Antibody substitutions at the surface of a plant proteinase inhibitor

The site on this proteinase inhibitor, from a flowering plant of the Pentapetalae, posed a problem of mixed chemistry. A helix rich in glutamate lay beside a valine-rich strand, with arginines and polar loops beyond, so one antibody Fv had to accommodate acidic, nonpolar and basic surfaces at once. All structures and changes in binding described here were predicted, not measured.

Target sequence: MSCEGKTSWPELVGVEGEVAEETIERENPTVNVVVVKENAKGDTQFRCNRVRVRVNKNGIVTMTPQIG

Starting Fv: VH: QVQLQESGPGLVKPSETLSLTCTVSGGSISKLLQYWGWIRQPPGKGLEWIGSISYSGYAKYNPSLKSRVTISVDTSKNQFSLKMNSMTAADTAVYYCARLDLGYDPSGYDYEYLYFAYWGQGTLVTVSS VL: QSALTQPPSVSGAPGQRVAISCTGSSASLGYPDGVHWYQQLPRTAPKLLIYGASNRPSGVPDRFSGSQSGTSASLVITGLQPEDEADYFCQSYDTNLKAYVFGTGTKVTVL

The predicted pose of the binder on its target:
Amino acid sequence: MSCEGKTSWPELVGVEGEVAEETIERENPTVNVVVVKENAKGDTQFRCNRVRVRVNKNGIVTMTPQIG
Amino acid sequence: QVQLQESGPGLVKPSETLSLTCTVSGGSISKLLQYWGWIRQPPGKGLEWIGSISYSGYAKYNPSLKSRVTISVDTSKNQFSLKMNSMTAADTAVYYCARLDLGYDPSGYDYEYLYFAYWGQGTLVTVSS
Amino acid sequence: QSALTQPPSVSGAPGQRVAISCTGSSASLGYPDGVHWYQQLPRTAPKLLIYGASNRPSGVPDRFSGSQSGTSASLVITGLQPEDEADYFCQSYDTNLKAYVFGTGTKVTVL
């Protein structure tokens, strides 16, 4: 299944989560960003309209944000 | 125990700007994944989310209201505020401030959506000439 | 049309069981455990009752329980007490509206 627009933001690892959230929403307005703790399990479904942004205790993105 | 208290005028003239402040006590506006929000309820009706803000000043708004709403935060005073332009009679409502939390499941999941964990007592704002 | 629909009212005698439905869509209730519930006593602010579909915060009696299946959710009150007479709202995030949304509200009357 292919999703619309940009699907992955490897350049945002190490960026503050709120900056990443704003960037993702601007670059792909079809997605909803969900900011979660880096170890959050999340549900098992794949969703074209969701990007999880995983942050550490300092609010820094630790994993590549991507559609899923 | 965090407590929230709304303050501001109870009467606003049509076309003017509403300005409300929420003062937080028993906790601080300082944590990741906690957000500070405004909700309104017209008399006898349901609840409408207006918007929310993080401690660092990142705000999100209900798209239906976004063009006339600004939310700001002052962490040194432990306060956050709402400005809503171009008020009309349809904006008459009780306005609540609240803290939004990301859910936590004992099995270790965080929930992906926020819920309104603590609410202020509310303040009635009437728009009338 | 409301993003989350609830019955306008339900009633029961003290000690009985009542259930309140919250019906949404793939946009408003498509994510698991995405529904939350609030109790609003007369002339007071809403108070969190259930979060993440089924979790009770500290201080909420265990006679309140919640569940979610598909795009529908339910709040159940067992052992109904006179102090449970209030308005009850479900809440979620709607991915099409990009907004937090509240249900239409249900008045619980204790007979």
């Amino acid at each position: 299944m292919s999703c619309e627009g940009k699907t992955s933001w490897p350049e945002l690892v190490g960026v503050e989560g709120e900056v990443a959230e704003e960037t993702i929403e601007r670059e792909n307005p079809t997605v909803n960003v969900v900011v979660v703790k880096e170890n959050a399990k999340g549900d098992t479904q794949f969703r074209c309209n969701r990007v999880r942004v995983r942050v550490n205790k300092n609010g820094i993105v630790t994993m590549t944000p991507q559609i899923g | 125990q965090v407590q929230l208290q709304e303050s501001g005028p109870g009467l606003v003239k049509p076309s003017e700007t509403l300005s409300l402040t929420c003062t937080v006590s028993g906790g601080s506006i300082s944590k990741l994944l906690q957000y500070w929000g405004w909700i309104r309820q017209p008399p006898g009706k349901g609840l409408e989310w207006i918007g929310s803000i993080s401690y660092s000043g990142y705000a999100k708004y209900n798209p239906s209201l976004k063009s006339r709403v600004t939310i700001s935060v002052d962490t040194s005073k432990n306060q956050f505020s709402l400005k809503m332009n171009s008020m009309t009679a349809a904006d008459t409502a009780v306005y609540y401030c609240a803290r939004l939390d990301l859910g936590y499941d004992p099995s270790g999941y965080d929930y992906e959506y926020l819920y309104f964990a603590y609410w202020g007592q509310g303040t009635l704002v009437t728009v009338s000439s | 049309q409301s993003a989350l629909t609830q019955p306008p009212s339900v009633s029961g005698a003290p000690g009985q069981r009542v259930a309140i439905s919250c019906t949404g869509s793939s946009a408003s209730l498509g994510y698991p455990d995405g529904v939350h519930w609030y109790q609003q006593l007369p002339r007071t602010a809403p108070k969190l009752l259930i979060y993440g579909a089924s979790n009770r915060p500290s201080g909420v009696p265990d006679r309140f329980s919640g569940s979610q299946s598909g795009t529908s959710a339910s709040l159940v009150i067992t052992g109904l007490q006179p102090e449970d007479e209030a308005d009850y709202f479900c809440q979620s995030y709607d991915t099409n509206l990009k907004a937090y949304v509240f249900g239409t509200g249900t008045k619980v009357t204790v007979l």

Numbering runs sequentially along each chain, not by an antibody convention. Antibody residues are marked VH or VL, and unmarked residues belong to the target. Each trial was compared with the parent sequence, meaning the best design up to that point.

Trial 1. VH G108W/E112R altered CDR-H3, where the glycine grazed K41 and the glutamate lay against V34, near D43, forming salt bridges with R50 and R52. The pair was predicted to weaken binding greatly. No reliable complex emerged. Placing an arginine opposite target arginines was a likely cause, although the bulky tryptophan could also have disturbed the loop.

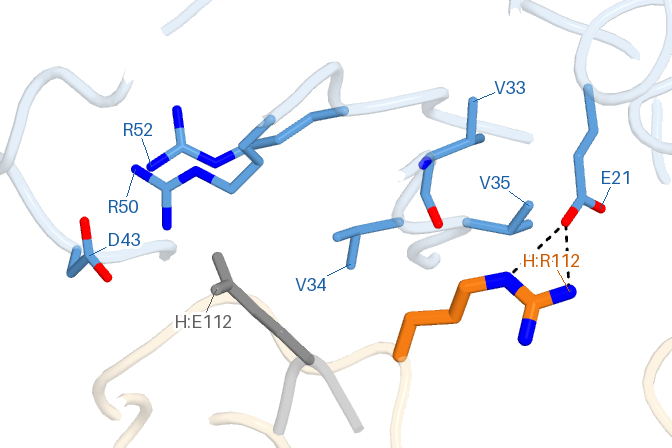
VH E112R near target V34, D43, R50 and R52, with the old side chain gray, the new one orange and target residues blue. Here and below, any dashes link polar atoms that lie close in one sampled model; only those that persist from model to model count as bonds in the text.

Trial 2. VH S56R/Y109R replaced a CDR-H2 serine hydrogen-bonded to E18 and a CDR-H3 tyrosine resting on K41 and G42. The variant was expected to be a stronger binder and became the parent sequence. VH R56 formed a salt bridge with E16, while VH R109 only brushed G42. VH L32 lost contact with K57, and VH Y58 with E21 and E25. The new charge pair plausibly outweighed these losses, but neither substitution was tested alone.

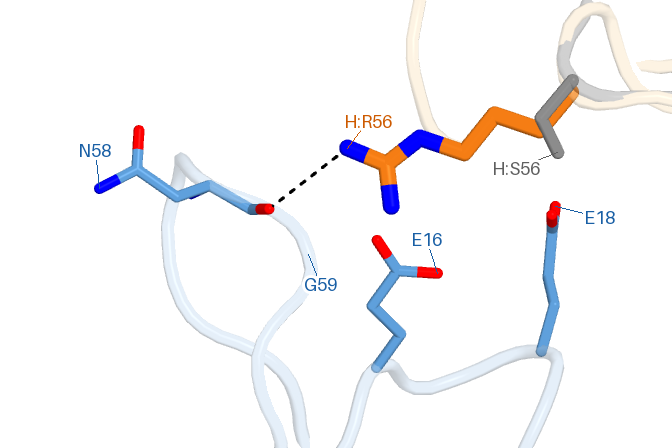
VH S56R with target E16, E18, N58 and G59.

Trial 3. In VH S107G/VL Y31D, the CDR-H3 serine had scarcely reached K41, whereas the CDR-L1 tyrosine had lain against R47 and R50. The calculation strongly disfavored the combination. The glycine stayed at the fringe of K41, and the aspartate made only marginal contact with R47, with no salt bridge. A short acid was probably a poor replacement for a broad ring, though the glycine may also have loosened CDR-H3.

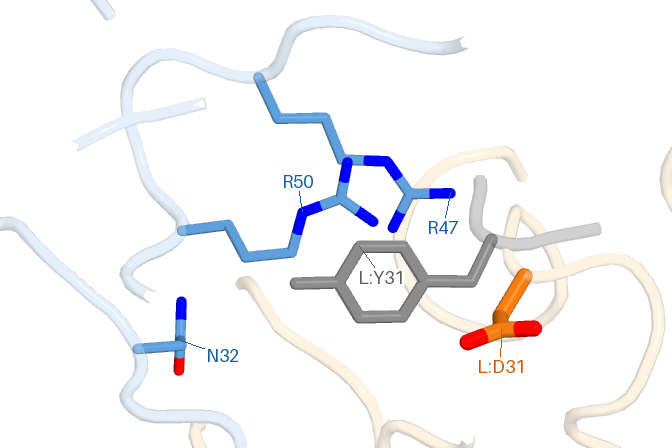
VL Y31D with target N32, R47 and R50.

Trial 4. VL T95D changed a CDR-L3 threonine that sat against N32 and hydrogen-bonded to it through the backbone. This was expected to reduce affinity sharply. The aspartate gained a salt bridge with R47 and a hydrogen bond to N49, and VL K98 bonded to N32, but the threonine's own contacts disappeared. Apparently the new interactions did not repay that loss and the cost of stripping water from a carboxylate.

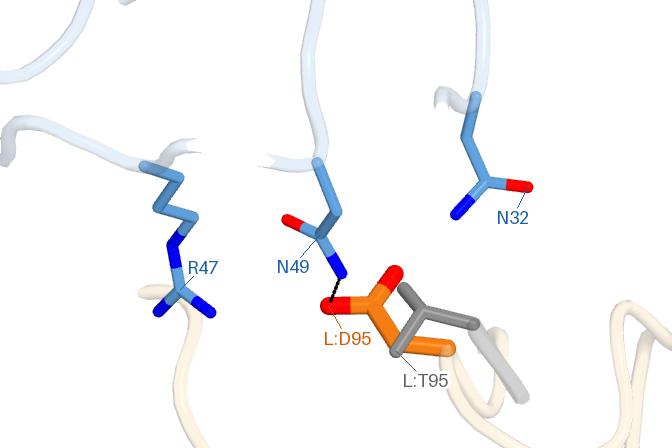
VL T95D with target N32, R47 and N49.

Trial 5. VH L33W enlarged a CDR-H1 leucine that leaned on K37. Binding was predicted to weaken. The tryptophan lay against V35 and V55 instead, a chemically reasonable match, so the contacts did not readily explain the result. Accommodating the ring may have compromised the fit elsewhere.

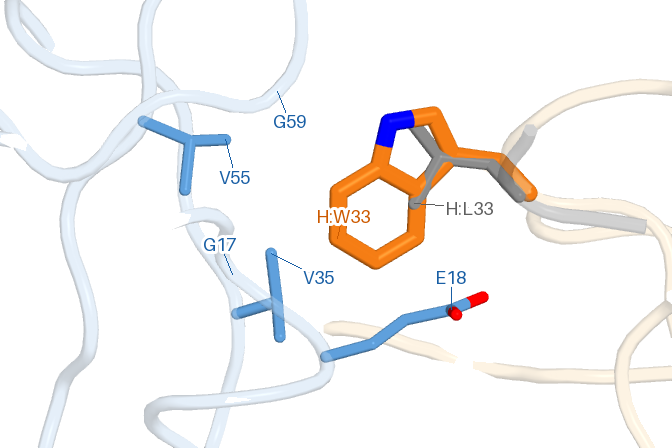
VH L33W with target G17, E18, V35, V55 and G59, the old binder superposed on the new pose.

Trial 6. VH Y58A removed a CDR-H2 ring that covered E18, V19 and E22 on the helix. The variant was expected to be a weaker binder. Alanine retained contact only with E18, suggesting that this position needed enough length to reach along the helix.

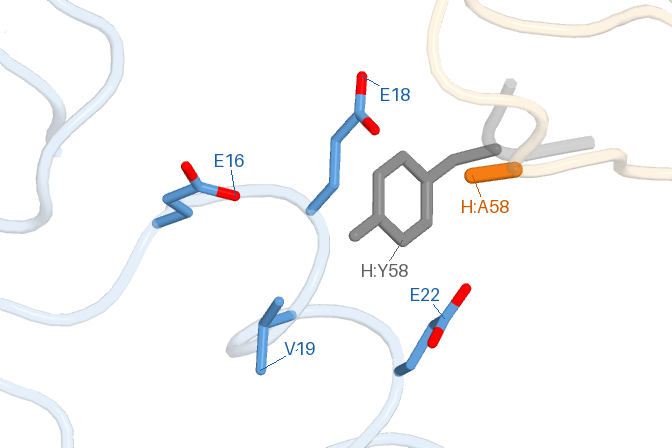
VH Y58A with target E16, E18, V19 and E22.

Trial 7. VH R56F/Y58I replaced both the arginine paired with E16 and the tyrosine lying on the helix. The predicted weakening was large, and the complex could not be modelled with confidence. Presenting purely nonpolar side chains to a cluster of glutamates, while giving up a salt bridge, was the probable difficulty.

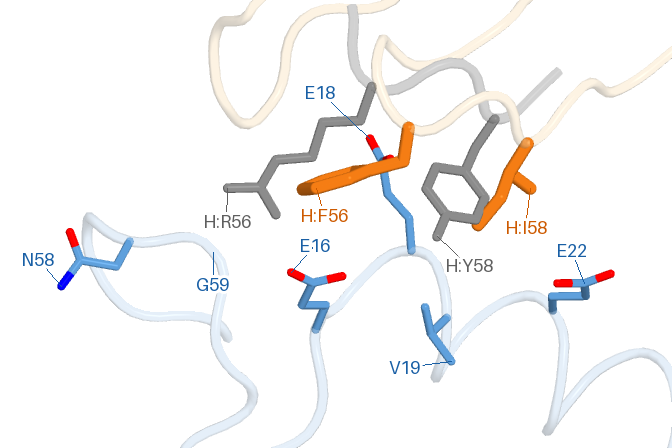
VH R56F/Y58I with target E16, E18, V19, E22, N58 and G59.

Trial 8. VH D110N/VL T95I changed a CDR-H3 aspartate in light contact with V36, K37 and A40, together with the threonine bonded to N32. A large reduction in affinity was expected. The asparagine remained peripheral, and the isoleucine merely skimmed N32 and N49, without the backbone hydrogen bond. VL Y93 also lost its packing against N32, as did VH K60 against E21. A loosened hold on N32 may have contributed, but the substitutions could not be judged separately.

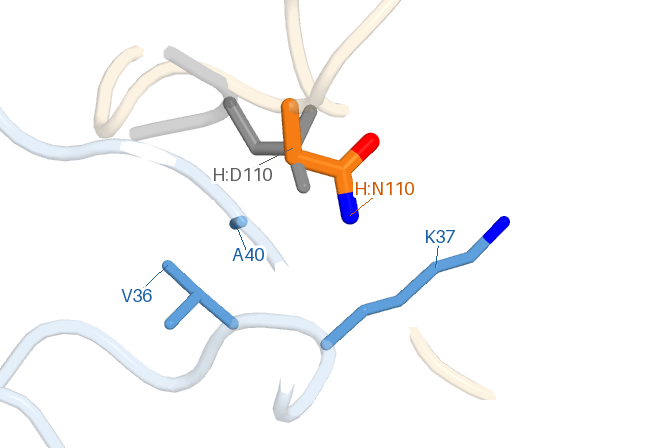
VH D110N with target V36, K37 and A40.

Trial 9. VH L32F/VL G30L involved a CDR-H1 leucine against N58 and G59 and a CDR-L1 glycine whose backbone bonded to R47. The pair was disfavored by the calculation. The phenylalanine met V55 and G59, the new leucine kept the backbone bond and added packing against R47, and VH K60 lost its packing against E21. These modest shifts offered no clear explanation.

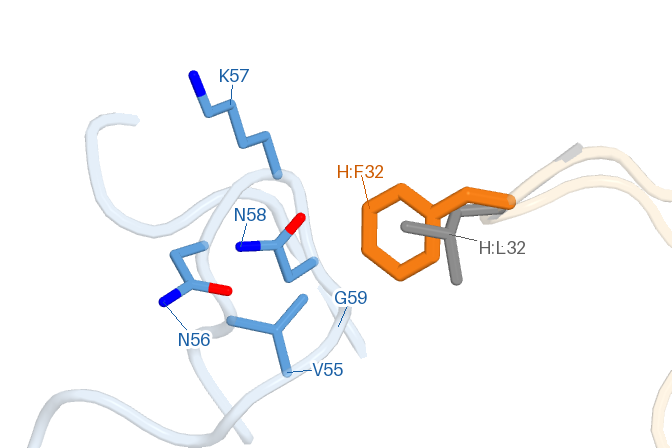
VH L32F with target V55, N56, K57, N58 and G59.

Trial 10. VH L32G/Y58D removed the same CDR-H1 leucine from N58 and G59, and the tyrosine from E18, V19 and E22. The variant was expected to be a far weaker binder. Its placement on the target was uncertain. An aspartate facing the acidic helix would presumably have been repelled, while glycine offered nothing to replace the leucine's packing.

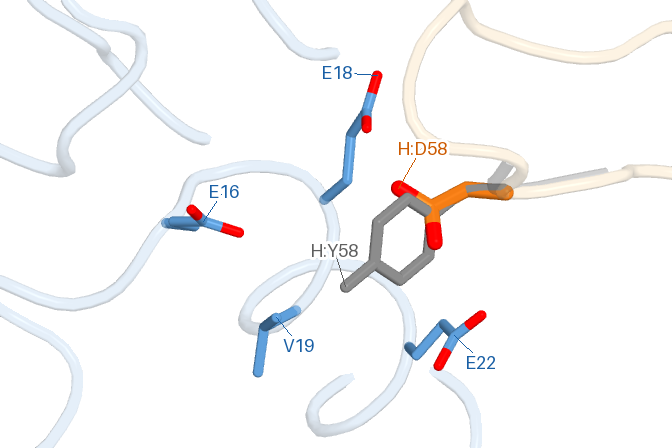
VH Y58D with target E16, E18, V19 and E22, the variant superposed on the earlier design's pose.

Trial 11. VL P32T/Y93D exchanged a CDR-L1 proline resting on D43 and a CDR-L3 tyrosine that both covered N32 and hydrogen-bonded to it. Binding was predicted to weaken severely, with no dependable binding geometry. Losing the tyrosine's hold on N32, the proline's rigidity, or both could have accounted for this.

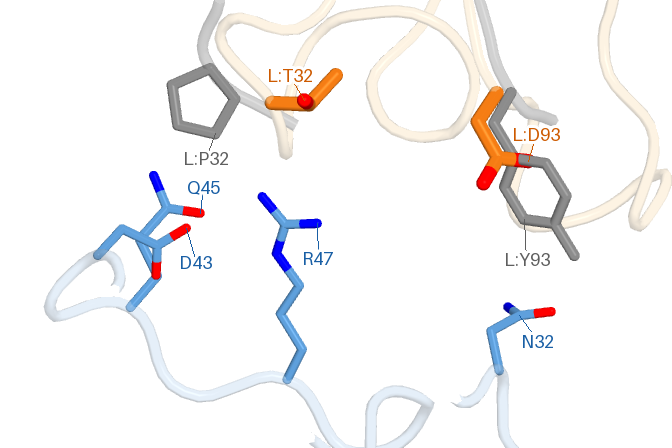
VL P32T/Y93D with target N32, D43, Q45 and R47.

Trial 12. VH Y35A truncated a CDR-H1 tyrosine that had only glancing contact with E18 and V35. The calculation heavily disfavored it. Alanine made no persistent target contact, and VH K60 no longer lay against E21. So little lost contact hardly explained so large an effect, and the ring may instead have supported the surrounding antibody loops.

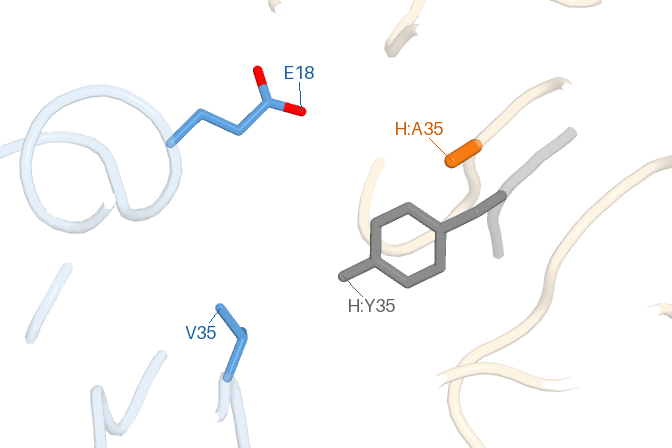
VH Y35A with target E18 and V35.

Trial 13. VL G30P/Y31F altered the glycine bonded through its backbone to R47 and the tyrosine against R47 and R50. This was expected to reduce affinity. Both positions nevertheless kept their contacts, and VH R109 gained packing against K41. The cause was not evident at the interface, though proline's backbone constraint or the missing hydroxyl might have mattered.

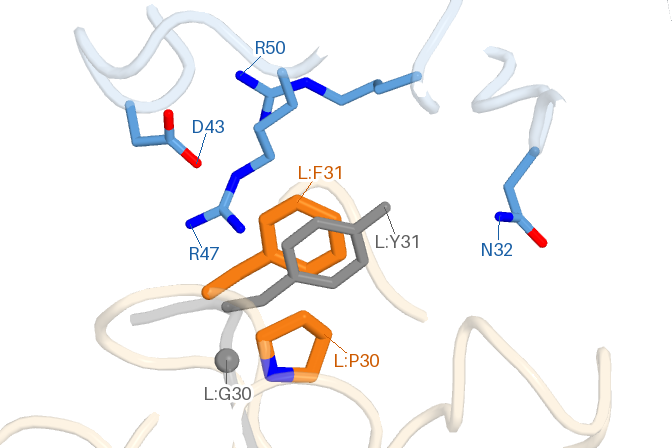
VL G30P/Y31F with target N32, D43, R47 and R50.

Trial 14. VH Y58R/L102Q replaced the tyrosine over E18, V19 and E22 and a CDR-H3 leucine at the edge of V35 and V36. The pair was predicted to strengthen binding and was carried into the parent sequence. The arginine preserved packing against E18 and E22 and added salt bridges with E21 and E25, while the glutamine bonded to the V35 backbone. VH K60 lost its packing against E21. Length combined with positive charge seemed to suit the helix, consistent with trials 6, 7 and 10, but the glutamine could have shared the credit.

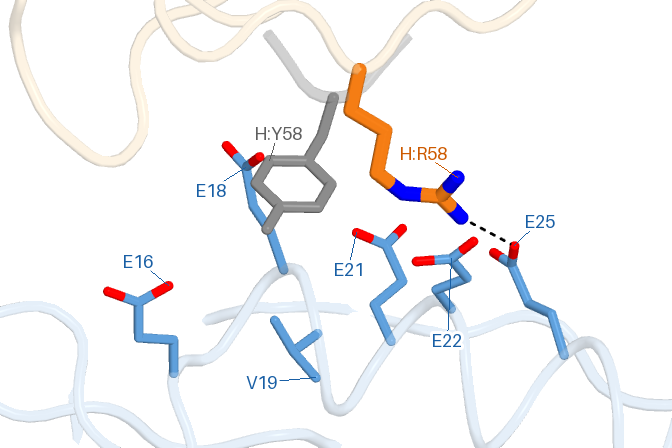
VH Y58R with target E16, E18, V19, E21, E22 and E25.

Trial 15. VL G30L/K98R changed the glycine bonded to R47 and a CDR-L3 lysine that donated hydrogen bonds to the backbone of P29 and V31. The variant was expected to be a weaker binder. Those bonds survived and VH R56 gained packing against E16, but VH Y113 lost a hydrogen bond to R50 and VL Y93 its packing against N32. Every variant replacing VL G30 had been disfavored, hinting at a need for glycine, although it was never changed alone.

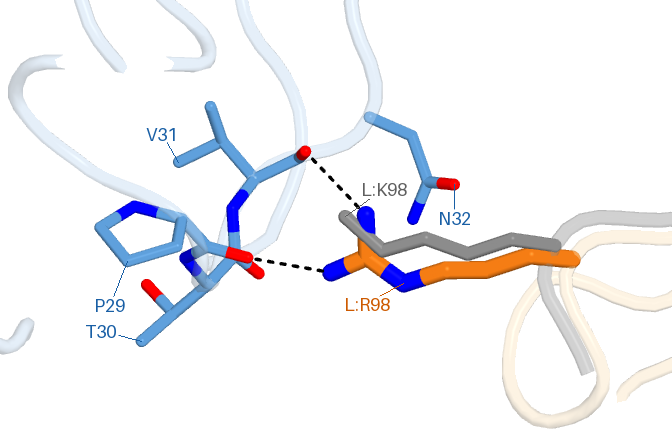
VL K98R with target P29, T30, V31 and N32.

Trial 16. VH Y104K/VL T95I combined a change at a CDR-H3 tyrosine lacking consistent target contact with another at the threonine on N32. Binding was predicted to weaken. The lysine likewise found no lasting partner, and this time the isoleucine kept the threonine's contacts. VH Y113 gained a hydrogen bond to D43, but VL Y93 again lost its packing against N32. Since that also happened in trial 8, isoleucine may have crowded the tyrosine.

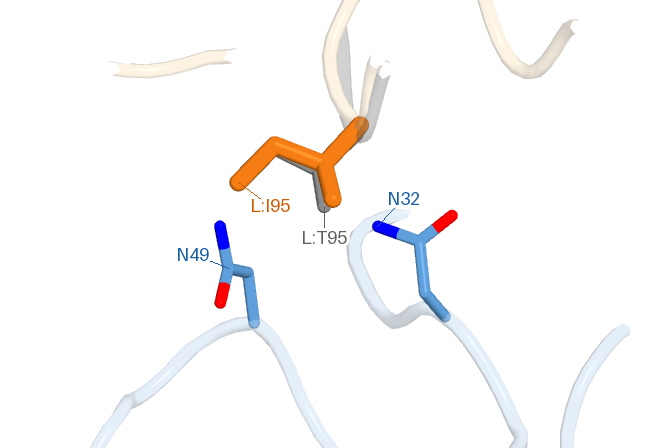
VL T95I with target N32 and N49.

Trial 17. VH D110F replaced an aspartate that, in this parent sequence, lay against K37 and A40 and formed a salt bridge with K37. The substitution was expected to enhance affinity and was retained. The phenylalanine nestled among V36, A40, K41, G42 and R52, and its backbone bonded to that of K41. VH L33 gained contact with V36, VH R56 with the N58 backbone, and VH E112 packed against R50 instead of V36. Filling this recess apparently outweighed losing the salt bridge and the hydrogen bonds from VH Q102 to V35 and VH Y113 to R50.

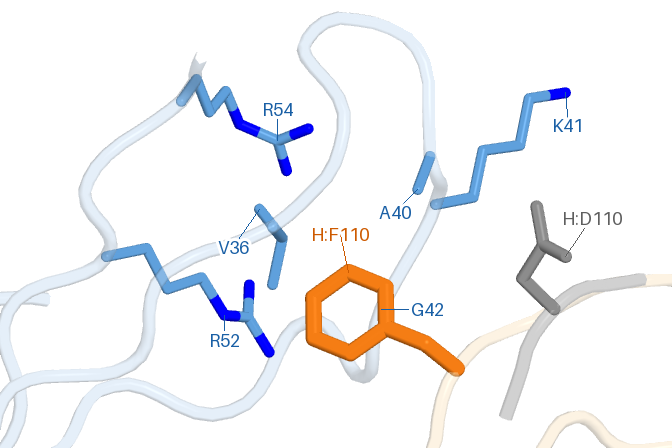
VH D110F with target V36, A40, K41, G42, R52 and R54, the old binder superposed on the new pose.

The best design overall thus carried VH S56R/Y58R/L102Q/Y109R/D110F with VL unchanged. Its interface was modelled with confidence, and it was predicted to bind far more strongly than the starting Fv.

Final Fv: VH: QVQLQESGPGLVKPSETLSLTCTVSGGSISKLLQYWGWIRQPPGKGLEWIGSISYRGRAKYNPSLKSRVTISVDTSKNQFSLKMNSMTAADTAVYYCARLDQGYDPSGRFYEYLYFAYWGQGTLVTVSS VL: QSALTQPPSVSGAPGQRVAISCTGSSASLGYPDGVHWYQQLPRTAPKLLIYGASNRPSGVPDRFSGSQSGTSASLVITGLQPEDEADYFCQSYDTNLKAYVFGTGTKVTVL

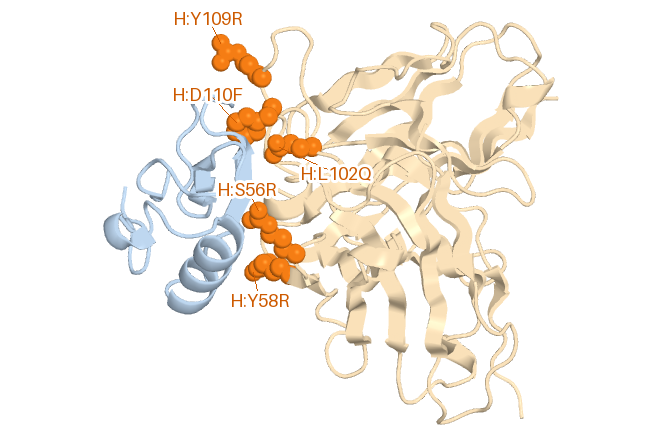
The final complex, with the target pale blue, the binder pale orange and side chains differing from the start as orange spheres.

The predictions favored matching each patch of this target separately. The acidic face suited long basic side chains, with VH R56 at E16, VH R58 at E25 and VH K60 at E21 and E25, while VH S54 bonded to E18. The basic patch suited an acid, VH E112, paired with R50 and R52. The recess by V36 and A40 favored phenylalanine over aspartate at VH 110, the only gain traced to a single substitution. Leucines at VH 32 and 33 covered G59 and the stretch from V35 to K37. Around N32, the preferred arrangement kept VL Y93 and T95, with VL K98 bonded to the nearby target backbone.

The calculations argued against short or purely nonpolar residues at VH 58, tryptophan at VH 33, aspartate at VL 95 and truncation of VH Y35. Less directly, through paired substitutions, they discouraged placing like charges opposite either charged patch or altering VL G30, Y31 and P32. An added salt bridge did not by itself ensure a predicted gain, and the favored designs kept the contacts around N32 while improving the fit elsewhere.